# Designing a minibinder for a Gimesia monooxygenase

Our target was the antibiotic biosynthesis monooxygenase from Gimesia.

Target sequence: MQETRKTPCYAVIFTSTQTDTQQGYTEMAARMQELAQQQPGFIRMESVRSPEGKGITISYWQDLPSIRGWKENPEHQEAQRLGKQKWYRDFTIEIAKIESVSHFPQD

Starting binder sequence: HKLTHLELLLYLRAIVRYRMGLTPYPSYRAQYAAERVGDGVIYRATVGFPGEPPRVREYTLAELEALVEEWKRR

The two are predicted to dock like this:
């Protein structure tokens, strides 16, 4: 029997290039991941970051209203402001609807 | 040829997901990062579950390469 019933319906894809200024970034990123995990509709997130500062973060959400609530969160907005000011040279945010999920090995 | 940093991070992700049973769809957060430290690179995996302290593991290049070689033999 499957215990995981929440098929992700949407993914938020955040790609970025970091600046050379990274003081405070790790602590803020950890706080944002904890905060996102507490949001209604959050399912999971994963990120990968190279030593050159290229990174990809994908978060998975039940619906678009959940993503909107996260986008409007005041702590998240402040983190985004600091990111634009200090930590990111560039970034792109894409929202994708997940049409199907397949796993290997299967459940 | 030698694995790139990205390839090493993708292997680290696969290994962590398997060892911790992160698939499919449990609620978690995971971060896989490579950071320059002096003349070398440290590879870090951080996994957080609701209500728990994050679990952190760090590897040198040599340690991660050895782990990847063991992974490939399974």

Every structure and every effect on binding here was predicted by computer, not measured.

## The binder's first strand and the loop before it

We began with P24->M + A34->Q. The binder's P24, in a loop, rested against target H103, while its A34, in the first strand, paired backbones with target R49 and touched P51. Computed binding went down, and the starting design remained the parent sequence. The model could not place this candidate reliably, leaving the cause unclear.

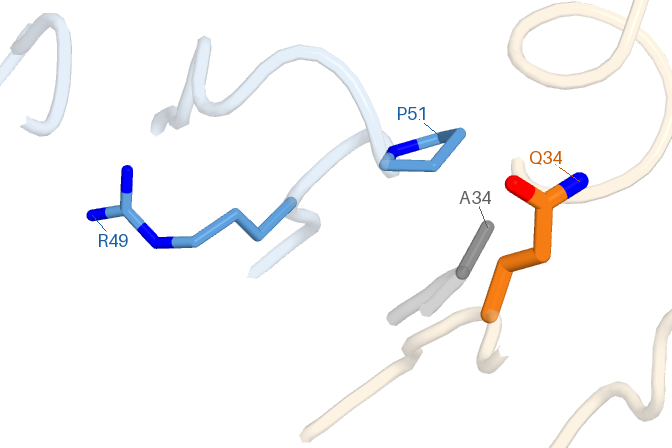
The binder's A34->Q beside target R49 and P51, with the old side chain gray, the new one orange and target residues blue. Each close-up shows one of several predicted models, with close polar atoms joined by dashes; the discussion ignores those that don't recur across predictions.

Next came Y25->S + R29->K. Loop residue Y25 touched target P8 and H103; strand residue R29 lay across target Q33, E34, Q37 and M45, hydrogen-bonding to Q37. This candidate was predicted to bind more weakly and was dropped. No dependable complex emerged, perhaps because the smaller side chains covered less surface.

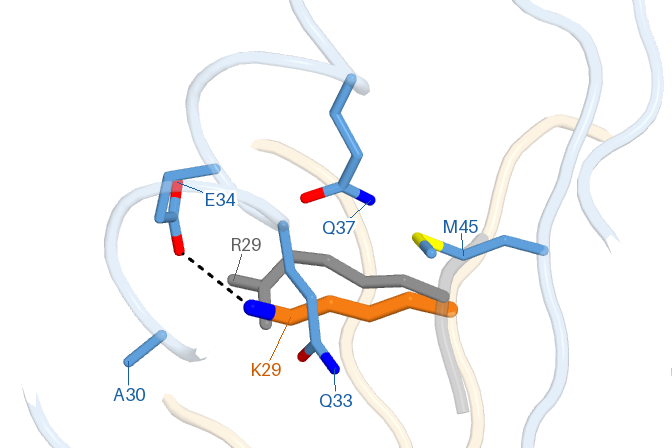
R29->K near target Q33, E34, Q37 and M45.

## The ends of the binder

What about H1->R + W71->Y, at the binder's first residue and in its second helix? Neither position had a lasting target contact. Computed binding was essentially unchanged, and the parent sequence stayed. The new residues found no steady partners either, which probably explains why.

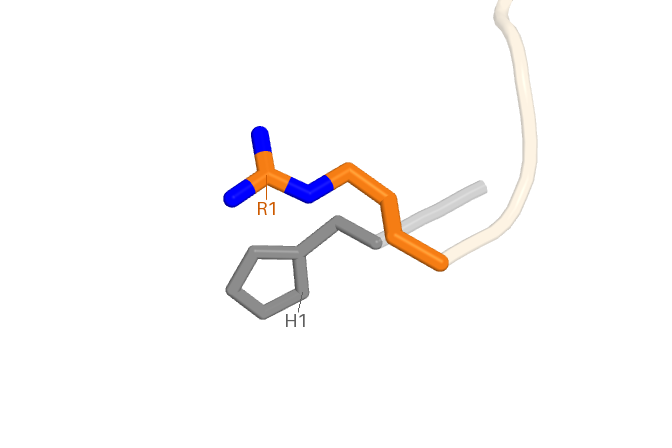
H1->R, with no target residue near enough to draw.

## Along the target's strand and the neighboring helix

In R13->Q + A34->V, one edit replaced a first-helix arginine that formed a salt bridge with target E46, the other the alanine beside target R49 and P51. By the model, this candidate was less likely to bind, so it was discarded. Its placement was uncertain. Losing a positive charge beside E46 may have hurt, but so may the bulkier valine.

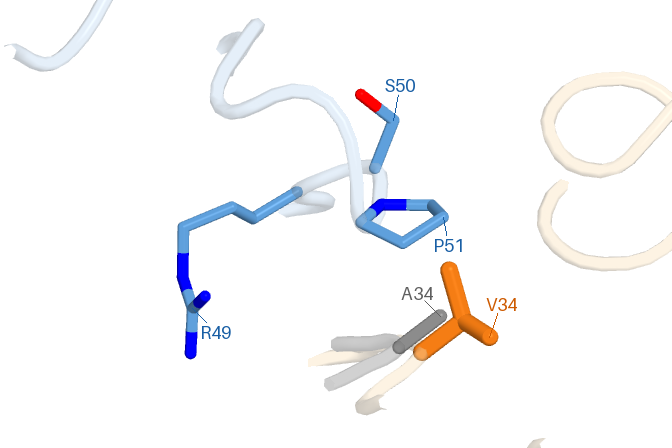
A34->V beside target R49, S50 and P51.

Then came P24->E + R29->Y, changing the proline against target H103 and the arginine across target Q33, E34, Q37 and M45. Computed binding went up, and this became the parent sequence. The binder's E24 had no steady partner, while Y29 covered the same patch without the hydrogen bond to target Q37. The ring may have packed better there, though neither edit was tested alone.

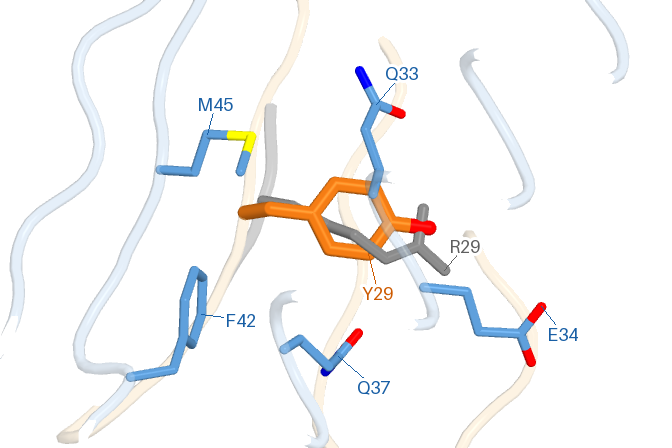
R29->Y among target Q33, E34, Q37, F42 and M45.

The next candidate carried Y25->L + G48->I. The binder's Y25 now had no lasting contact, and G48, in its second strand, only grazed target Q37. It was predicted to bind more weakly and was set aside. There was no reliable complex to inspect, though isoleucine may not have fitted where glycine had.

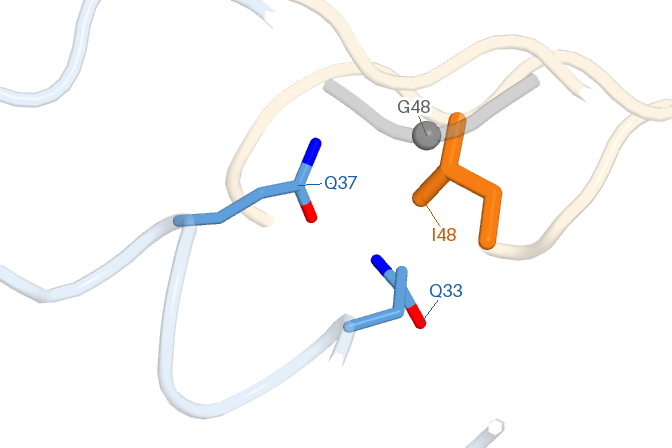
G48->I near target Q33 and Q37.

Now consider P26->N + Y28->W. Loop residue P26 brushed target I43. Strand residue Y28 lay against target R44 and E46, hydrogen-bonded to E46 and paired backbones with M45. Computed binding rose sharply, and both edits entered the parent sequence.

The binder's W28 kept the packing and pairing without the bond to E46, while N26 only skimmed target I43 and R44. Elsewhere, binder R13 gained packing and Y32 a hydrogen bond with target E46, and binder E24 reached target H103. The larger ring plausibly helped settle this region, although removing proline could also have relaxed the loop.

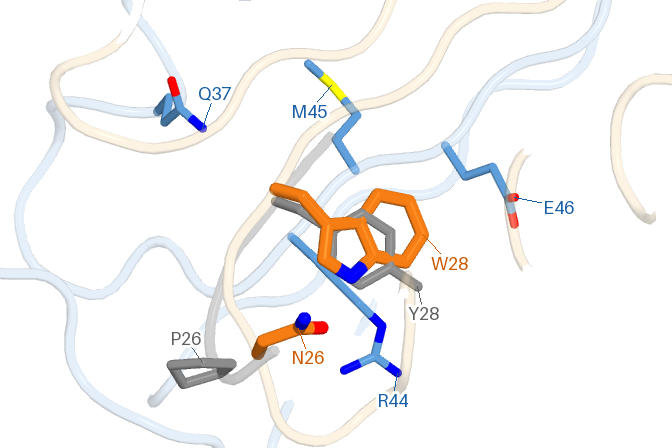
P26->N + Y28->W with target Q37, R44, M45 and E46.

R13->P + A30->V changed the arginine bridging to target E46 and a strand alanine whose backbone bonded to target M45 and S47. The model made this candidate far less likely to bind, and it was dropped. No trustworthy arrangement appeared. Proline could have both disrupted the helix and removed a useful charge, while valine may have crowded the paired strands.

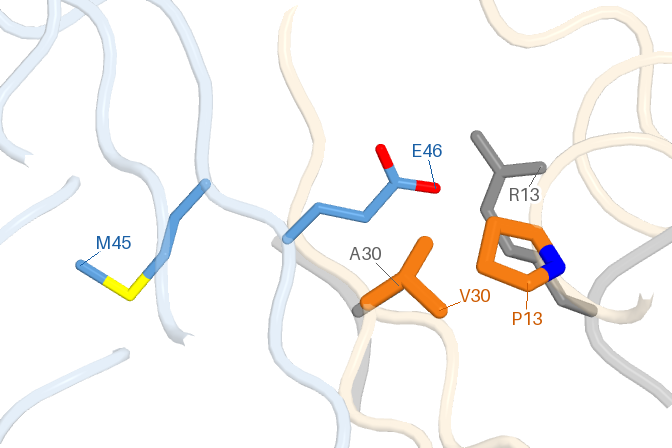
R13->P + A30->V near target M45 and E46.

With Y29->V + R36->S, we returned to the tyrosine covering target Q33, E34, Q37 and M45, along with a strand arginine that touched target P51 and bridged to E52. Computed binding fell, so the parent sequence stood. The binder's V29 touched target Q37, F42 and M45, S36 scarcely reached target P51, and binder P50 left target Q37. Poorer coverage of the target's helix or the missing salt bridge could account for it.

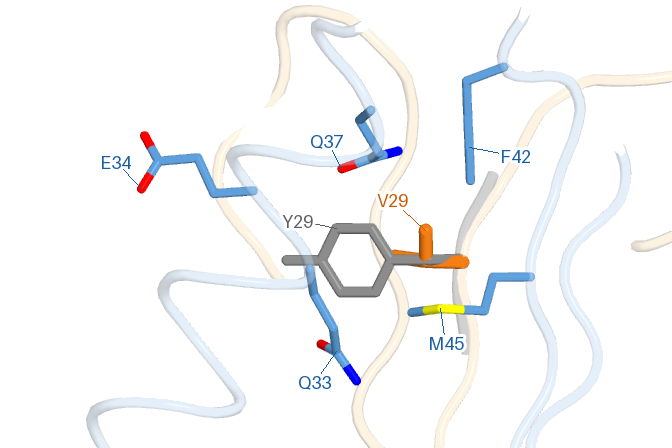
Y29->V among target Q33, E34, Q37, F42 and M45.

A30->K + R36->K put lysines in place of the alanine paired with target M45 and S47 and the arginine beside target P51 and E52. Predicted binding was much weaker, and neither edit was kept. The model found no convincing placement. Since position 36 kept its charge, crowding at position 30 seemed the likelier cause.

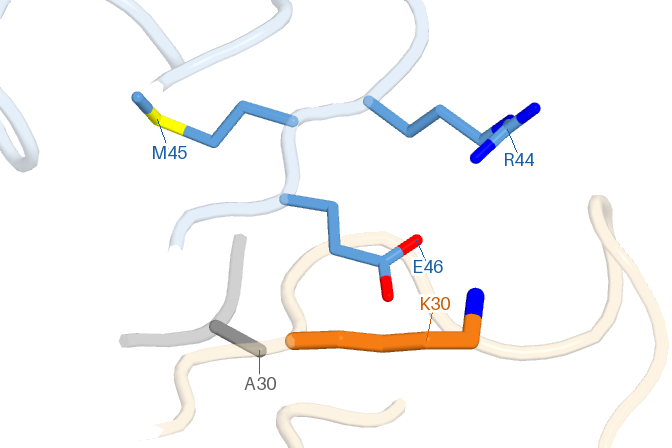
A30->K beside target R44, M45 and E46.

A30->S + A33->L changed that same paired alanine and another strand alanine that grazed target R49. Computed binding dropped steeply, leaving the parent sequence in place. The binder's S30 kept its backbone bonds and added a hydrogen bond to target E46, while L33 still only grazed target R49. But binder Y32 lost its contacts with E46. Serine may have disturbed the packing around that glutamate; an added hydrogen bond did not guarantee a gain.

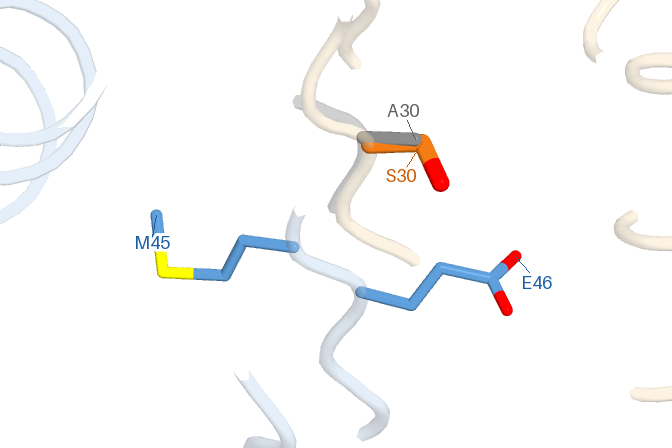
A30->S beside target M45 and E46.

Next was Y29->S + P50->R, replacing the tyrosine over target Q33, E34, Q37 and M45 and a loop proline against target Q37. This candidate was predicted to bind more tightly and became the parent sequence.

The binder's S29 hydrogen-bonded to target Q33 and Q37, and R50 to the backbone of target Q38. Binder Q31 gained bonds to target Q33 and the backbone of target A29, although binder G48 lost its bond to Q37. Polar partners seemed to suit this glutamine-rich helix, but the credit could not be divided between the edits.

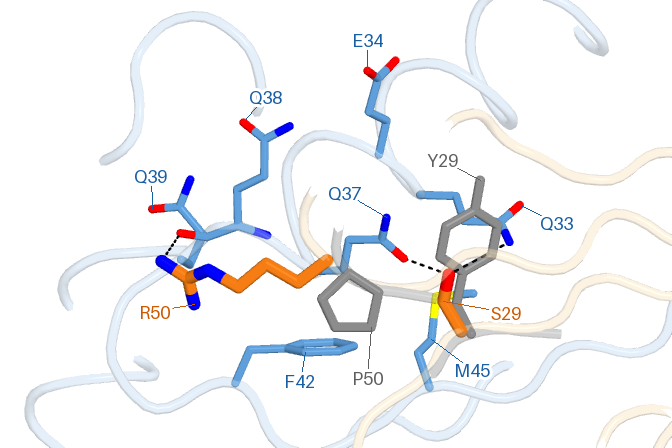
Y29->S + P50->R with target Q33, Q37, Q38 and M45.

R17->V + A34->V altered the binder's other helical arginine bridging to target E46, plus the alanine paired with target R49 and touching P51. Computed binding went down markedly, and the candidate was discarded. V17 hardly reached target E46, and V34 kept its contact with P51 but lost the backbone bond. Either loss could have mattered, and a new bond from binder E24 to target H103 evidently did not compensate.

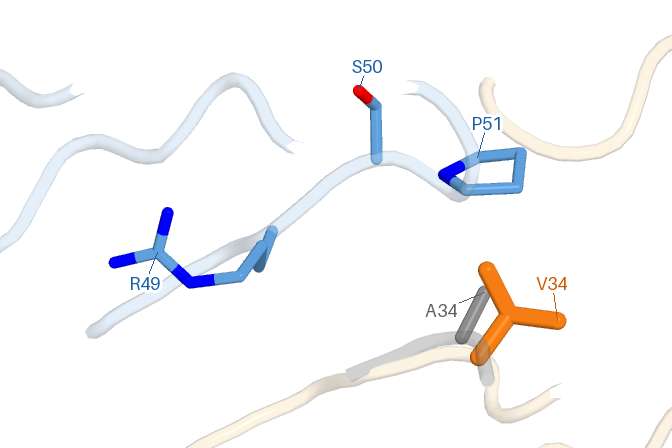
A34->V with target R49, S50 and P51.

Then we had Q31->F + V41->W. The binder's Q31 bonded to target A29 and Q33 and touched M45 and S47; its second-strand V41 brushed target P51. By the model, binding was about as likely as before, and the parent sequence stayed. F31 lay against target Q33, M45 and S47, and W41 against P51. Added packing may have offset the lost hydrogen bonds, which included the one from binder A34 to target R49.

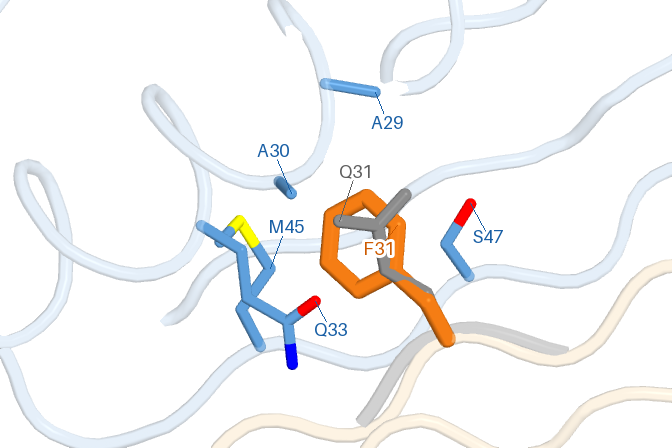
Q31->F among target A29, A30, Q33, M45 and S47.

R13->K + Y32->F changed residues that both met target E46, the arginine through a salt bridge and the strand tyrosine through a hydrogen bond. Computed binding held about level, and the edits were not carried forward. K13 preserved the salt bridge, and F32 the packing and backbone pairing. That suggested the charge and the ring mattered more than the hydroxyl.

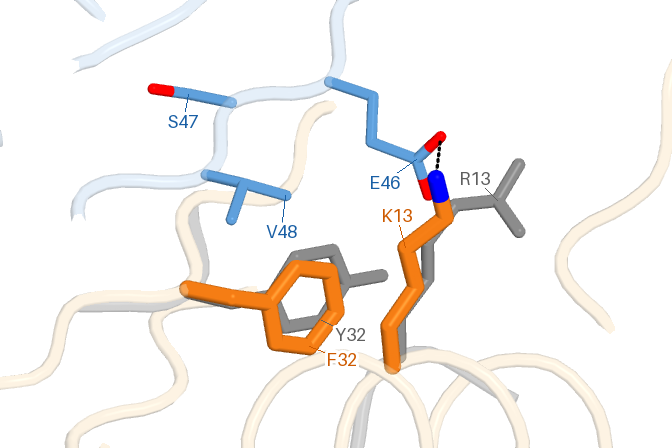
R13->K + Y32->F near target E46, S47 and V48.

## The loop facing the target's tail

T23->Y + E24->T took us back to the binder's loop, where T23 had no steady partner and E24 touched target H103. The candidate was predicted to bind more weakly and was dropped. Neither new residue held a contact. Binder S29 also lost its backbone bond to target Q33, and binder Y32 its packing against E46, so the loop may have influenced how the strand sat.

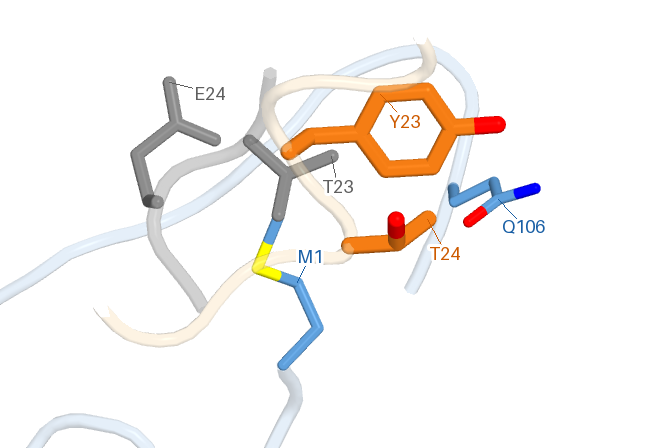
T23->Y + E24->T near target M1 and Q106, with the old binder laid onto the new pose.

## The binder's first helix and adjoining strand

In L9->S + R13->E, both edits fell in the first helix, where L9 rested on target V48 and R13 bridged to target E46. Computed binding fell sharply; the parent sequence was retained. S9 lost the hydrophobic contact, E13 placed a negative charge beside target E46, and binder Y32 lost its bond there. Repulsion and lost packing probably both contributed.

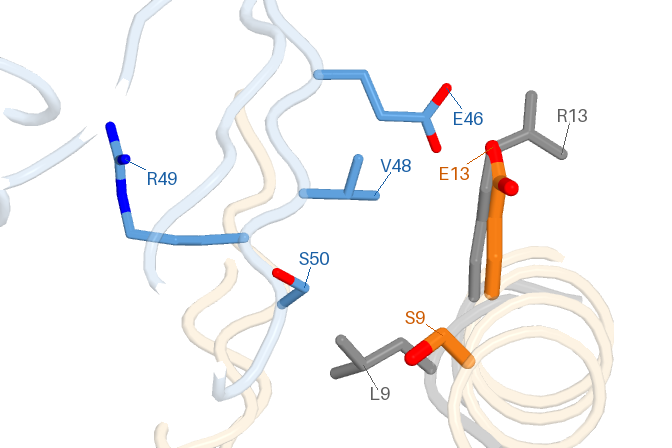
L9->S + R13->E with target E46, V48, R49 and S50.

W28->A + A34->E replaced the tryptophan against target R44 and E46 and the alanine beside target R49 and P51. This candidate was far less likely to bind, by the model, and was set aside. It could not be positioned with confidence. Removing the large ring was a plausible cause, though the glutamate may have shared the blame.

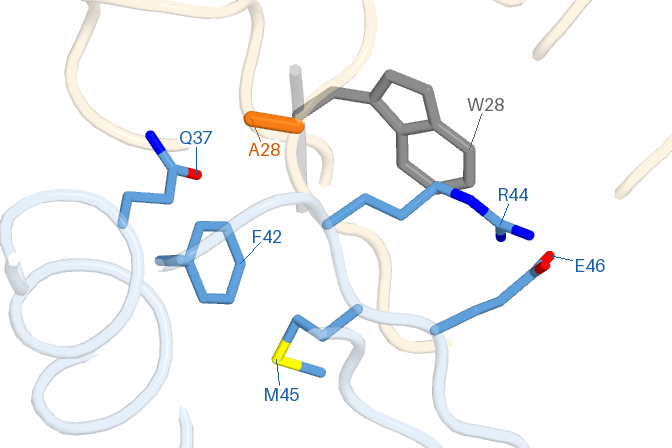
W28->A near target F42, R44, M45 and E46.

H5->D + W28->Y changed a first-helix histidine touching target P51 and that same tryptophan over target R44 and E46. Computed binding went down, and neither edit was kept. D5 still touched target P51 but sat near the like charge of E52. Y28 regained its hydrogen bond to target E46, while binder R13 and Y32 lost packing there. This again suggested that tryptophan suited the site, although repulsion at D5 could also explain the decline.

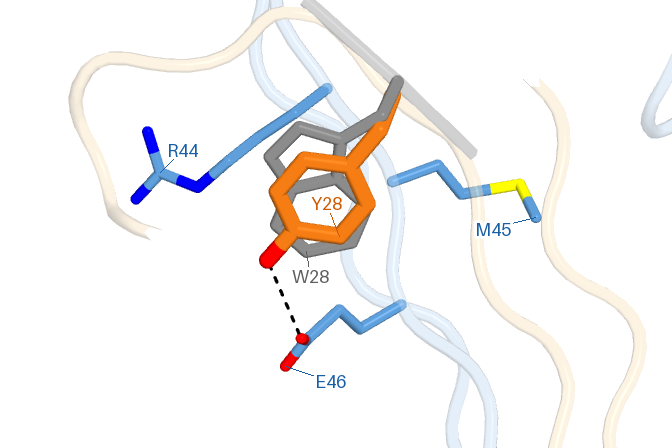
W28->Y beside target R44, M45 and E46.

## The whole interface

The best design carried P24->E + P26->N + Y28->W + R29->S + P50->R and was predicted to bind far more tightly than the start, with a confidently modelled interface.

Final binder sequence: HKLTHLELLLYLRAIVRYRMGLTEYNSWSAQYAAERVGDGVIYRATVGFRGEPPRVREYTLAELEALVEEWKRR

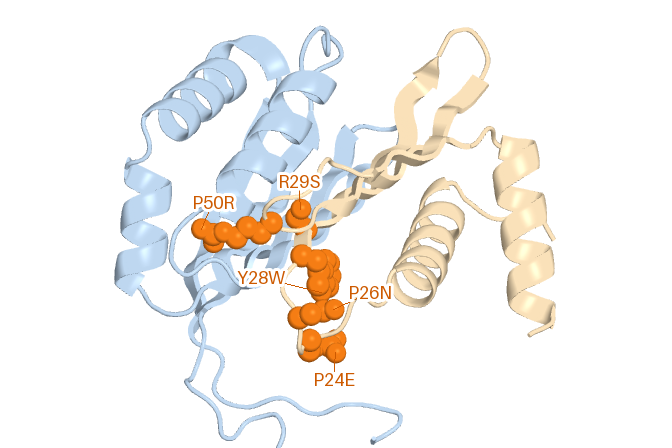
The final complex, with the target pale blue, the binder pale orange and side chains that differ from the start as orange spheres.

So what did this target want? Because edits came in pairs, preferences at single positions remained inferences. The predictions favored a binder strand, positions 28 to 34, pairing backbones with target M45, S47 and R49. Around target E46, they favored positive charges at binder positions 13 and 17, tryptophan at 28 and an aromatic ring at 32, with leucine at 9 covering target V48. Toward the target's Q33, Q37 and Q38, they favored serine at 29 together with arginine at 50, while position 31 tolerated glutamine or phenylalanine.

The predictions argued against acidic residues near target E46 or E52, proline within the binder's first helix, a small side chain at 28, and anything larger than alanine at binder positions 30 and 34.